# Fitting a nanobody to a GIY-YIG nuclease family protein

How can a binder cover a surface where greasy side chains lie among charges and exposed backbone? Burying nonpolar atoms is generally favorable, but a polar group that gives up its water needs a new partner. That is the problem at this site on a GIY-YIG nuclease family protein from Bacteroidota. All structures and outcomes here are computed predictions, not measurements, and real binding may differ.

Target sequence: MEYIVYILYSQKRLRYYVGQTNNIKKRLERHNNGLVPSTKGGSPWQLMKTLEVASRSEALKLENKIKRRGAKRFLKDNQFGV

Starting nanobody: QVQLQESGGGLVQAGGSLRLSCTTSGRTSGITSISWFRQAPGEEREFVGAIDLLFDKTDYADSVKGRFTISRDNAKNTFYLQMNSLKTEDTAVYYCAAGHSLLLRDPSWADYWGQGTQVTVSS

Modelled complex:
Amino acid sequence: MEYIVYILYSQKRLRYYVGQTNNIKKRLERHNNGLVPSTKGGSPWQLMKTLEVASRSEALKLENKIKRRGAKRFLKDNQFGV
Amino acid sequence: QVQLQESGGGLVQAGGSLRLSCTTSGRTSGITSISWFRQAPGEEREFVGAIDLLFDKTDYADSVKGRFTISRDNAKNTFYLQMNSLKTEDTAVYYCAAGHSLLLRDPSWADYWGQGTQVTVSS
Repeated sequence: MEYIVYILYSQKRLRYYVGQTNNIKKRLERHNNGLVPSTKGGSPWQLMKTLEVASRSEALKLENKIKRRGAKRFLKDNQFGV
Repeated sequence: QVQLQESGGGLVQAGGSLRLSCTTSGRTSGITSISWFRQAPGEEREFVGAIDLLFDKTDYADSVKGRFTISRDNAKNTFYLQMNSLKTEDTAVYYCAAGHSLLLRDPSWADYWGQGTQVTVSS
């Protein structure tokens, strides 16, 4: 099973969102259809980056790393990779 | 790592057609976009068109809409740029690019680039 850590940006809210999923297409649709409370009202959310990881545990670690550094700074300083 | 190789460039008269190919190889899982950019001498790199691989949707720069079409052949791991009704202003080096982003129009968000293929449109 593939695990994906992803970073979204809302121009409307001027905010980043970091999450994880095993289905990026379906998850992005839910965000942009207002079905995720934490991102409701921010549509359209732009997919800034996906990062594949091997397990749910690694996804949680990477998600937390990105949140602690800040998504904008992470994207600027970290081009690619897990 | 993903590797991209463009082909199909050349010299063509205005009003003619040309089809460029972008063949992908290596580790292609996780790529969300394939884009085409072009660069004329002395100018900045310009967005031409792209395909969103999650939703299978295409997007094109206004300057090429109705003349250029992106398609794919999954069996050959190849994306095509069909260029019709070519104009001298289409003269450029054409690049394909791939990314882990859906910011299709911005070259700074592309993660992988081909080496480019020259297209020259003569009057």

Numbering runs sequentially along each chain and follows no antibody scheme. In the starting model, the nanobody's third binding loop, CDR3, lies along the target strand from Gln46 to Thr50. CDR1 meets target Glu52, while CDR2 rests against the helix spanning target Ile24 to Glu29. Each step makes one swap in the current lead, the best design so far, which at first is the starting nanobody.

## Step 1: S108R

Binder Ser108, in CDR3, has no lasting contact with the target. Does S108R, which adds a long, positive side chain, make the binder less sticky?

Result: Yes, it is predicted to be far less sticky, and the swap is dropped. No reliable bound arrangement emerges. The serine's contacts do not explain the loss, though the added bulk or charge may disturb the loop.

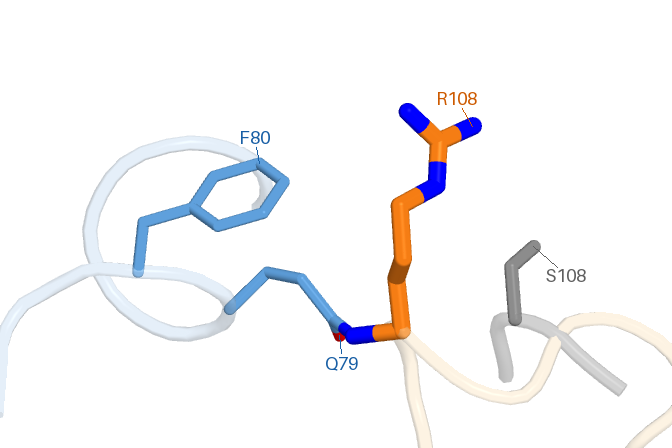
S108R near target Gln79 and Phe80, with the old side chain in gray, the new one in orange and target residues in blue. Only one of the repeated predictions is pictured each time, with dashes for its possible hydrogen bonds; only those that persist from model to model count as bonds in the text.

## Step 2: L103F

Binder Leu103, in CDR3, rests against target Gln46 and Met48. How does L103F, which puts an aromatic ring there, change binding?

Result: It erodes predicted binding, so leucine stays. Phe103 touches the same residues, and binder Ser101 gains a contact with target Met48. These contacts leave the decline unexplained, but the ring may be too bulky to sit comfortably on the strand.

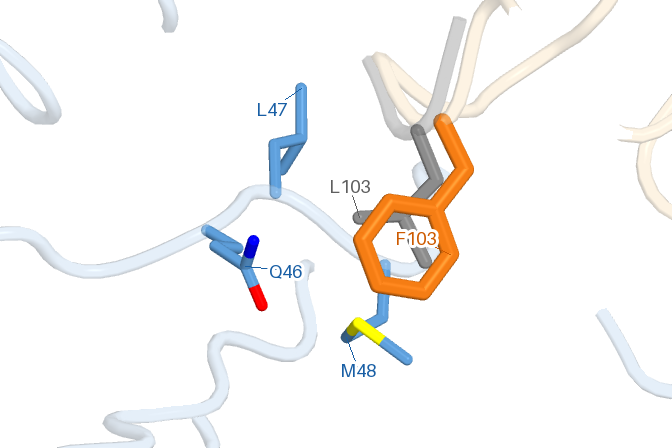
L103F beside target Gln46, Leu47 and Met48.

## Step 3: W109L

Binder Trp109, in CDR3, lies against the nonpolar side chains of target Met48 and Leu75. What consequence does W109L have for binding?

Result: Binding is expected to become far weaker, and tryptophan is kept. The variant cannot be placed on the target with confidence. Leucine is also hydrophobic, but it probably lacks the breadth and reach to span both residues as the indole ring does.

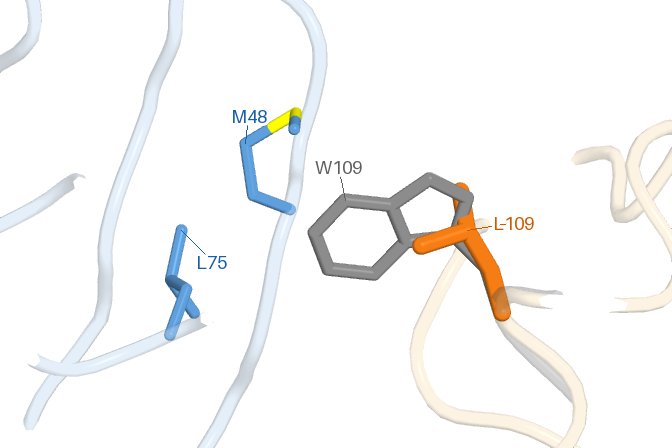
W109L laid onto the current lead's pose, with target Met48 and Leu75.

## Step 4: F55W

Binder Phe55, in CDR2, sits against Lys25, Leu28 and Glu29 of the target helix. Does enlarging its ring with F55W hurt or help?

Result: Neither, as predicted binding is about the same, and Phe55 stays. Trp55 keeps these contacts and adds a hydrogen bond to target Glu29. Binder Leu54 shifts from target Ile24 to Lys25, where it also makes a backbone hydrogen bond. Binder Ser101 now leans on target Met48 but loses its hydrogen bonds to the strand. The gains and losses plausibly cancel.

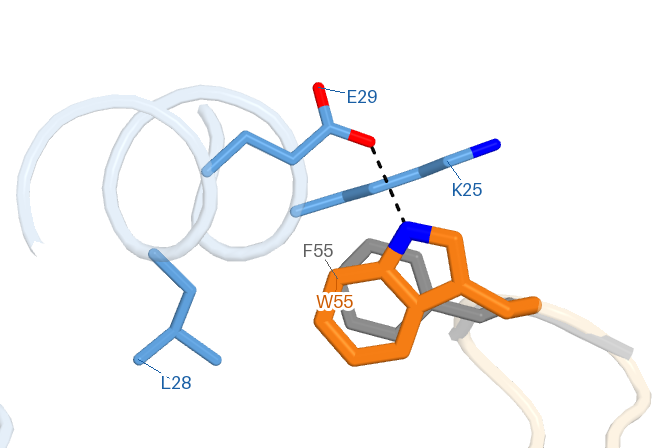
F55W beside target Lys25, Leu28 and Glu29.

## Step 5: S101R

Binder Ser101, in CDR3, hydrogen-bonds to the backbone of target Leu47 and Met48. Is the S101R variant a stronger binder?

Result: No, it is predicted to be a far weaker one and is set aside. The model finds no convincing complex. Serine's hydroxyl sits close to its own main chain, which suits a loop pressed against a strand, whereas arginine is probably much too long.

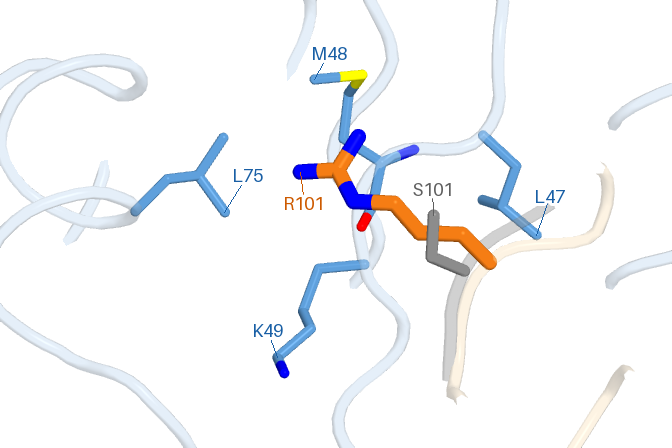
S101R laid onto the current lead's pose, with target Leu47, Met48, Lys49 and Leu75.

## Step 6: S101D

S101D replaces the same binder serine, bonded to the backbone of target Leu47 and Met48, with a short acid. Does the binder become less sticky?

Result: Yes, far less sticky by prediction, and serine remains. No dependable binding mode appears. Unlike a hydroxyl, a charged carboxylate cannot donate a hydrogen bond, and it is costly to bury near backbone carbonyl oxygens. Being short is apparently not enough.

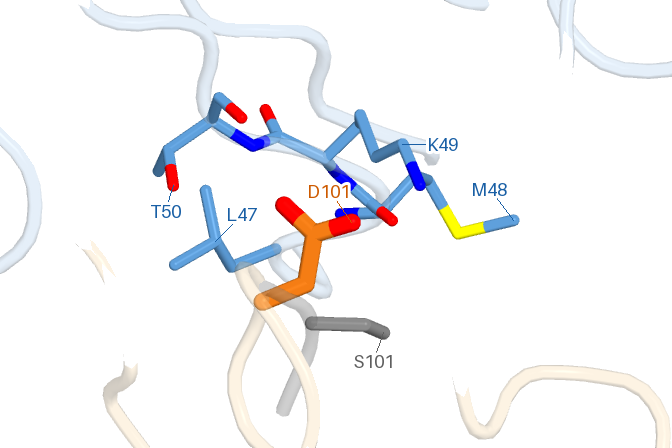
S101D laid onto the current lead's pose, with target Leu47, Met48, Lys49 and Thr50.

## Step 7: F55M

F55M trades the binder's ring against target Lys25, Leu28 and Glu29 for a flexible, nonpolar chain. How does this change binding?

Result: It sharply erodes modelled binding, leaving the nanobody's placement uncertain, and Phe55 is retained. Since tryptophan is tolerated and methionine is not, this face of the helix seems to favor a broad, rigid aromatic surface.

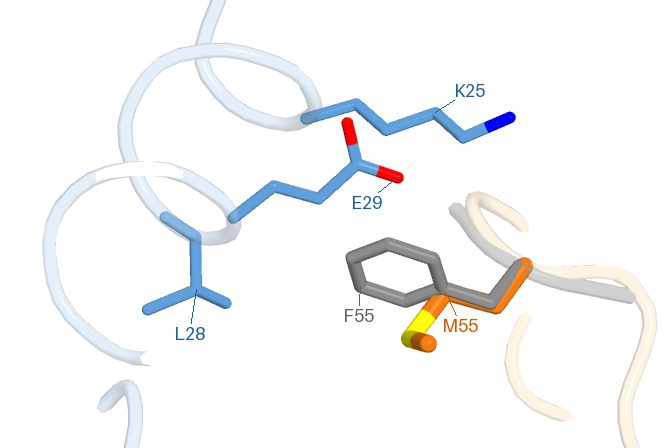
F55M laid onto the current lead's pose, with target Lys25, Leu28 and Glu29.

## Step 8: P107E

Binder Pro107, in CDR3, makes no consistent contact with the target. What consequence does P107E, which exchanges its rigid ring for a flexible acid, have for binding?

Result: Predicted binding becomes stronger, and the P107E variant becomes the current lead. Glu107 has no regular partner on the target either, so contacts do not explain the gain. Releasing proline's backbone constraint, or adding a negative charge, might help the loop adopt its bound shape.

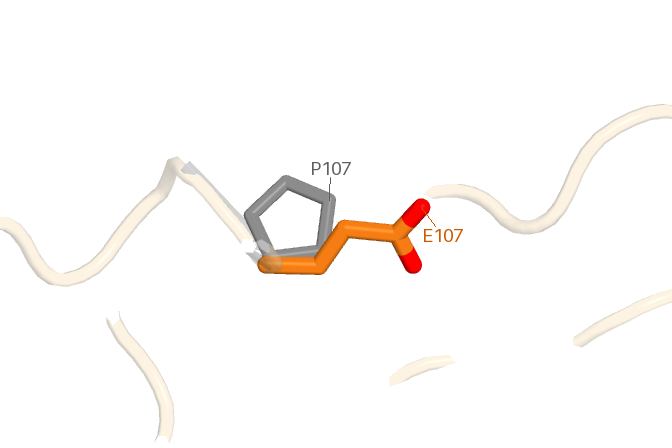
P107E in close-up, with no target residue near enough to be drawn.

## Step 9: S108R

In the current lead, binder Ser108 sits beside Glu107 and makes a backbone hydrogen bond to target Gln79. Does S108R hurt or help in this setting?

Result: Neither, with computed binding about level, so the swap is not adopted. Arg108 only grazes target Gly81, and the bond to Gln79 is gone. The contrast with step 1 traces to P107E, the only difference between the two backgrounds. The glutamate may offset arginine's charge, or the loop may accommodate it better without proline.

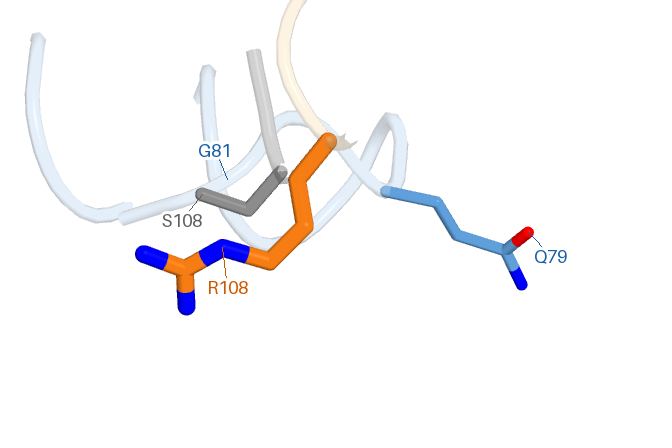
S108R near target Gln79 and Gly81.

## Step 10: G30L

Binder Gly30, in CDR1, makes backbone hydrogen bonds to target Thr50 and Glu52 in the current lead. Is the G30L variant, with a side chain where there was none, a stronger binder?

Result: No, it is predicted to be weaker, and glycine stays. Leu30 touches target Ile4 and Glu52, but the backbone bonds disappear, as does the hydrogen bond from binder Ser29 to target Glu52. The side chain probably pushes the loop away from its polar partners.

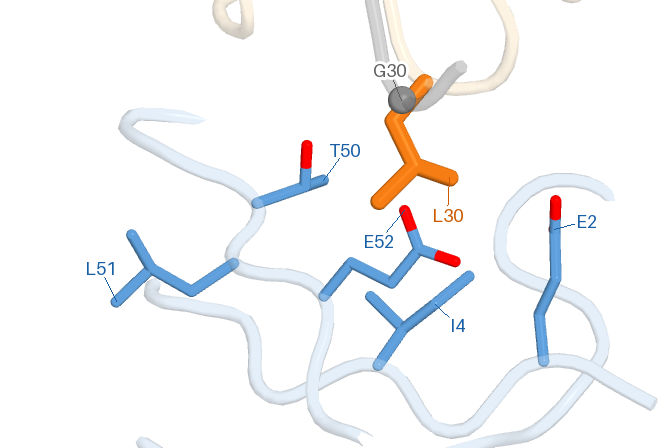
G30L among target Glu2, Ile4, Thr50, Leu51 and Glu52.

## Step 11: L54Y

Binder Leu54, in CDR2, makes a nonpolar contact with target Ile24. Does L54Y, which introduces a hydroxyl-tipped ring, make the binder less sticky?

Result: Yes, it is expected to be far less sticky, so leucine is kept. The prediction yields no trustworthy complex. Tyrosine may be too long and rigid for this spot on the helix, even though the neighboring binder position favors a ring.

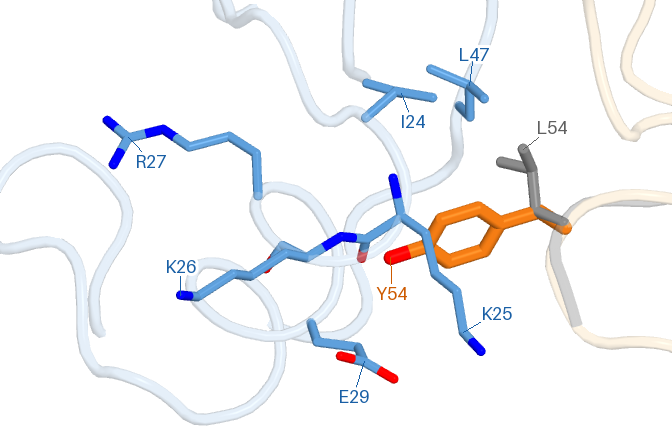
L54Y laid onto the current lead's pose, with target residues including Ile24, Lys25, Glu29 and Leu47.

## Step 12: L103V

L103V shortens the binder leucine that lies on target Gln46 and Met48. How does it change binding?

Result: It boosts predicted binding, and the current lead now carries P107E+L103V. Val103 keeps both contacts, while binder Gly30 loses its backbone bond to target Thr50, so contacts alone do not account for the gain. With valine ahead of leucine and phenylalanine behind it, a compact side chain seems to fit best. Valine's branching near the backbone also favors an extended chain, which may suit a loop running along a strand.

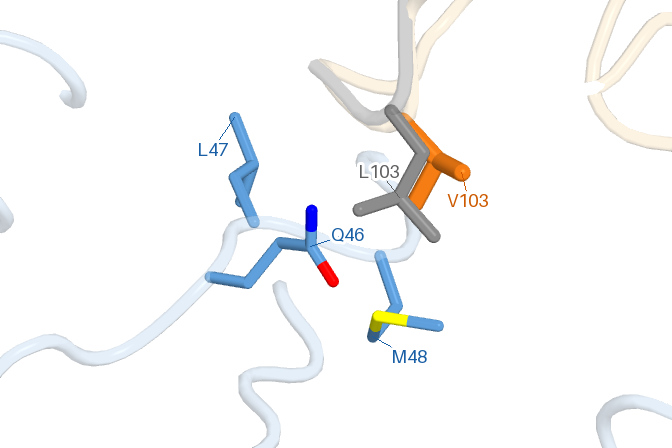
L103V beside target Gln46, Leu47 and Met48.

## Step 13: S108R

With P107E+L103V in place, binder Ser108 has no persistent target contact. What consequence does S108R have here?

Result: Essentially none is predicted, and Ser108 stays. Arg108 settles against target Gly81, and binder Gly30 regains its backbone bond to target Thr50, without a clear benefit. As in step 9, arginine appears tolerable once the binder has Glu107.

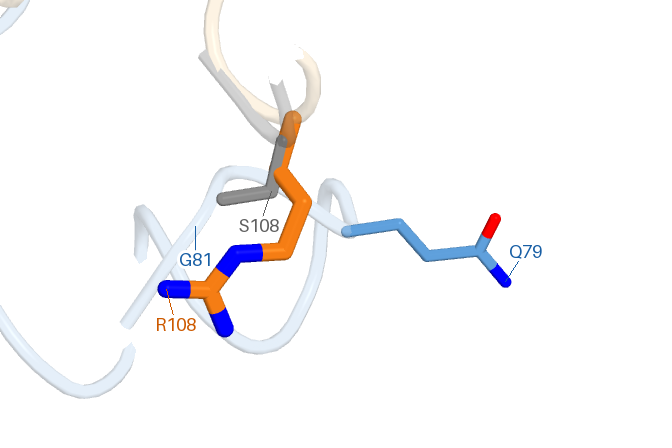
S108R with target Gln79 and Gly81.

## Step 14: S101R

Binder Ser101 still hydrogen-bonds to the backbone of target Leu47 and Met48. Does S101R hurt or help alongside P107E+L103V?

Result: It severely hurts predicted binding and is discarded. Again, no credible bound structure emerges. The other CDR3 swaps do not rescue arginine here, probably because this position remains tight against the target backbone.

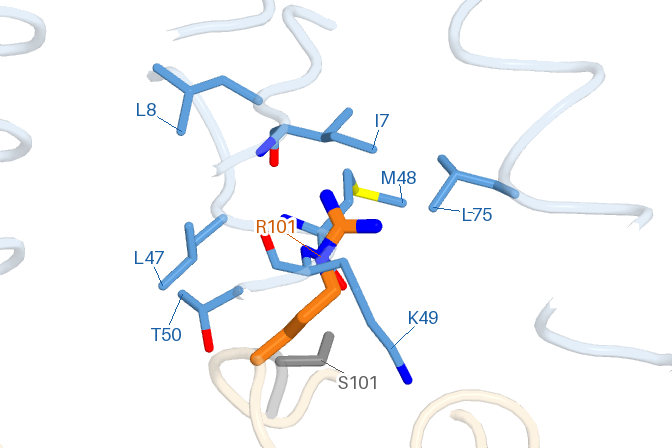
S101R laid onto the current lead's pose, with target residues including Leu47, Met48, Lys49 and Leu75.

## Step 15: H100D

Binder His100, in CDR3, leans on target Lys49 and pairs backbone to backbone with target Thr50. Is the H100D variant, with an acid beside that lysine, a stronger binder?

Result: No, it is modelled as far weaker, with no well-defined placement, and histidine remains. Target Lys49 already has a salt bridge to binder Asp111 in the current lead. Another acid may crowd that charge while removing the ring that covers the lysine's hydrocarbon stem.

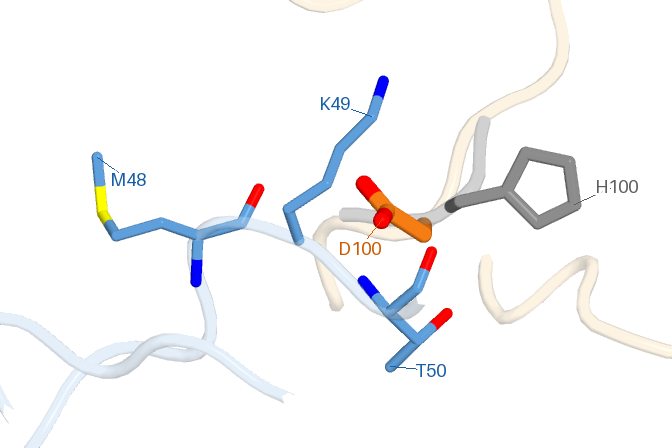
H100D laid onto the current lead's pose, with target Met48, Lys49 and Thr50.

## Step 16: L54E

Binder Leu54 touches target Ile24, next to target Lys25 and Lys26. Does L54E, which brings a negative charge, make the binder less sticky?

Result: Yes, far less sticky in the prediction, and Leu54 stays. The variant has no reliable position on the target. The nearby lysines apparently cannot compensate for putting a charge against isoleucine. Together with L54Y, this suggests a need for a modest, nonpolar side chain.

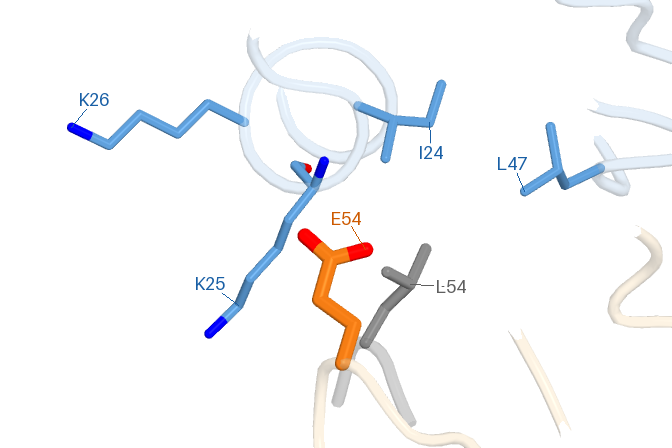
L54E laid onto the current lead's pose, with target Ile24, Lys25, Lys26 and Leu47.

## Step 17: S101N

S101N puts a neutral amide in place of the binder hydroxyl that bonds to the backbone of target Leu47 and Met48. How does it change binding?

Result: It erodes predicted binding, though less than arginine or aspartate, and serine is kept. Asn101 rests against target Met48 but makes neither hydrogen bond. An amide can both donate and accept, so the likely problem is its size and geometry.

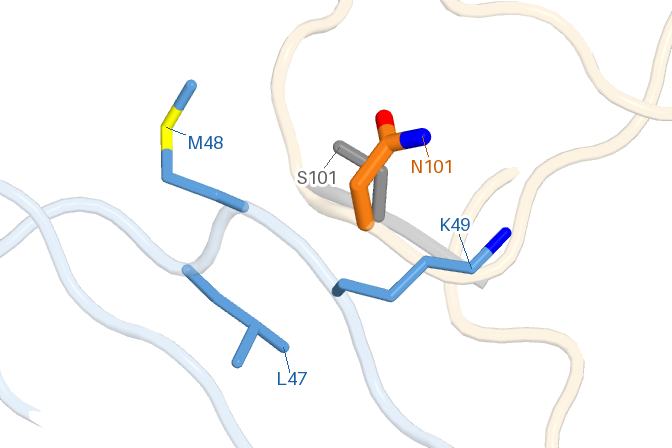
S101N beside target Leu47, Met48 and Lys49.

## The final design: P107E+L103V

The best design overall carries P107E+L103V. It is predicted to bind far better than the starting nanobody, and its interface is modelled with confidence.

Final sequence: QVQLQESGGGLVQAGGSLRLSCTTSGRTSGITSISWFRQAPGEEREFVGAIDLLFDKTDYADSVKGRFTISRDNAKNTFYLQMNSLKTEDTAVYYCAAGHSLVLRDESWADYWGQGTQVTVSS

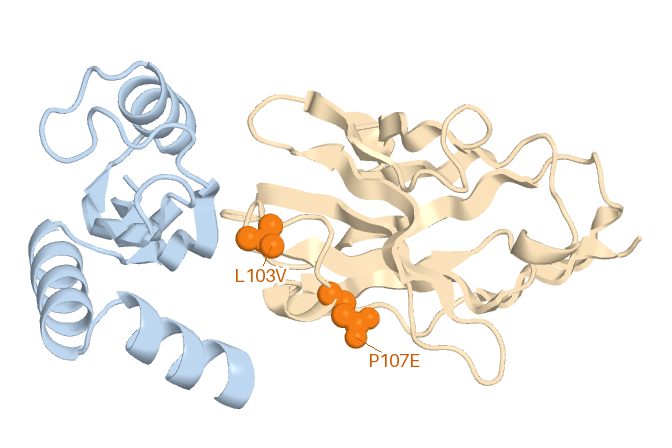
The whole final complex, with the target in pale blue, the binder in pale orange and the side chains of P107E+L103V as orange spheres.

## What this target wants from a binder

The predictions favor a CDR3 that hugs the target strand, with the backbones of binder His100 and Leu102 bonded to target Thr50 and Leu47, respectively. Binder position 101 does best with serine's small hydroxyl, 103 with compact valine, and 109 with tryptophan spanning target Met48 and Leu75. Target Lys49 is met by the ring of binder His100 and the charge of binder Asp111. Just off the interface, glutamate is favored over proline at binder position 107.

At the helix, the predictions favor a modest aliphatic side chain at binder position 54 and an aromatic one at 55. In CDR1, glycine at 30 seems to let both its own backbone and binder Ser29 reach target Glu52.

They argue against larger or charged residues at binder position 101, bulk at 30 or 103, acids at 54 or 100, tyrosine at 54, and losing the rings at 55 or 109. Arginine at 108 is at best neutral. On this surface, neither an extra contact nor a nearby opposite charge is enough to ensure stronger predicted binding.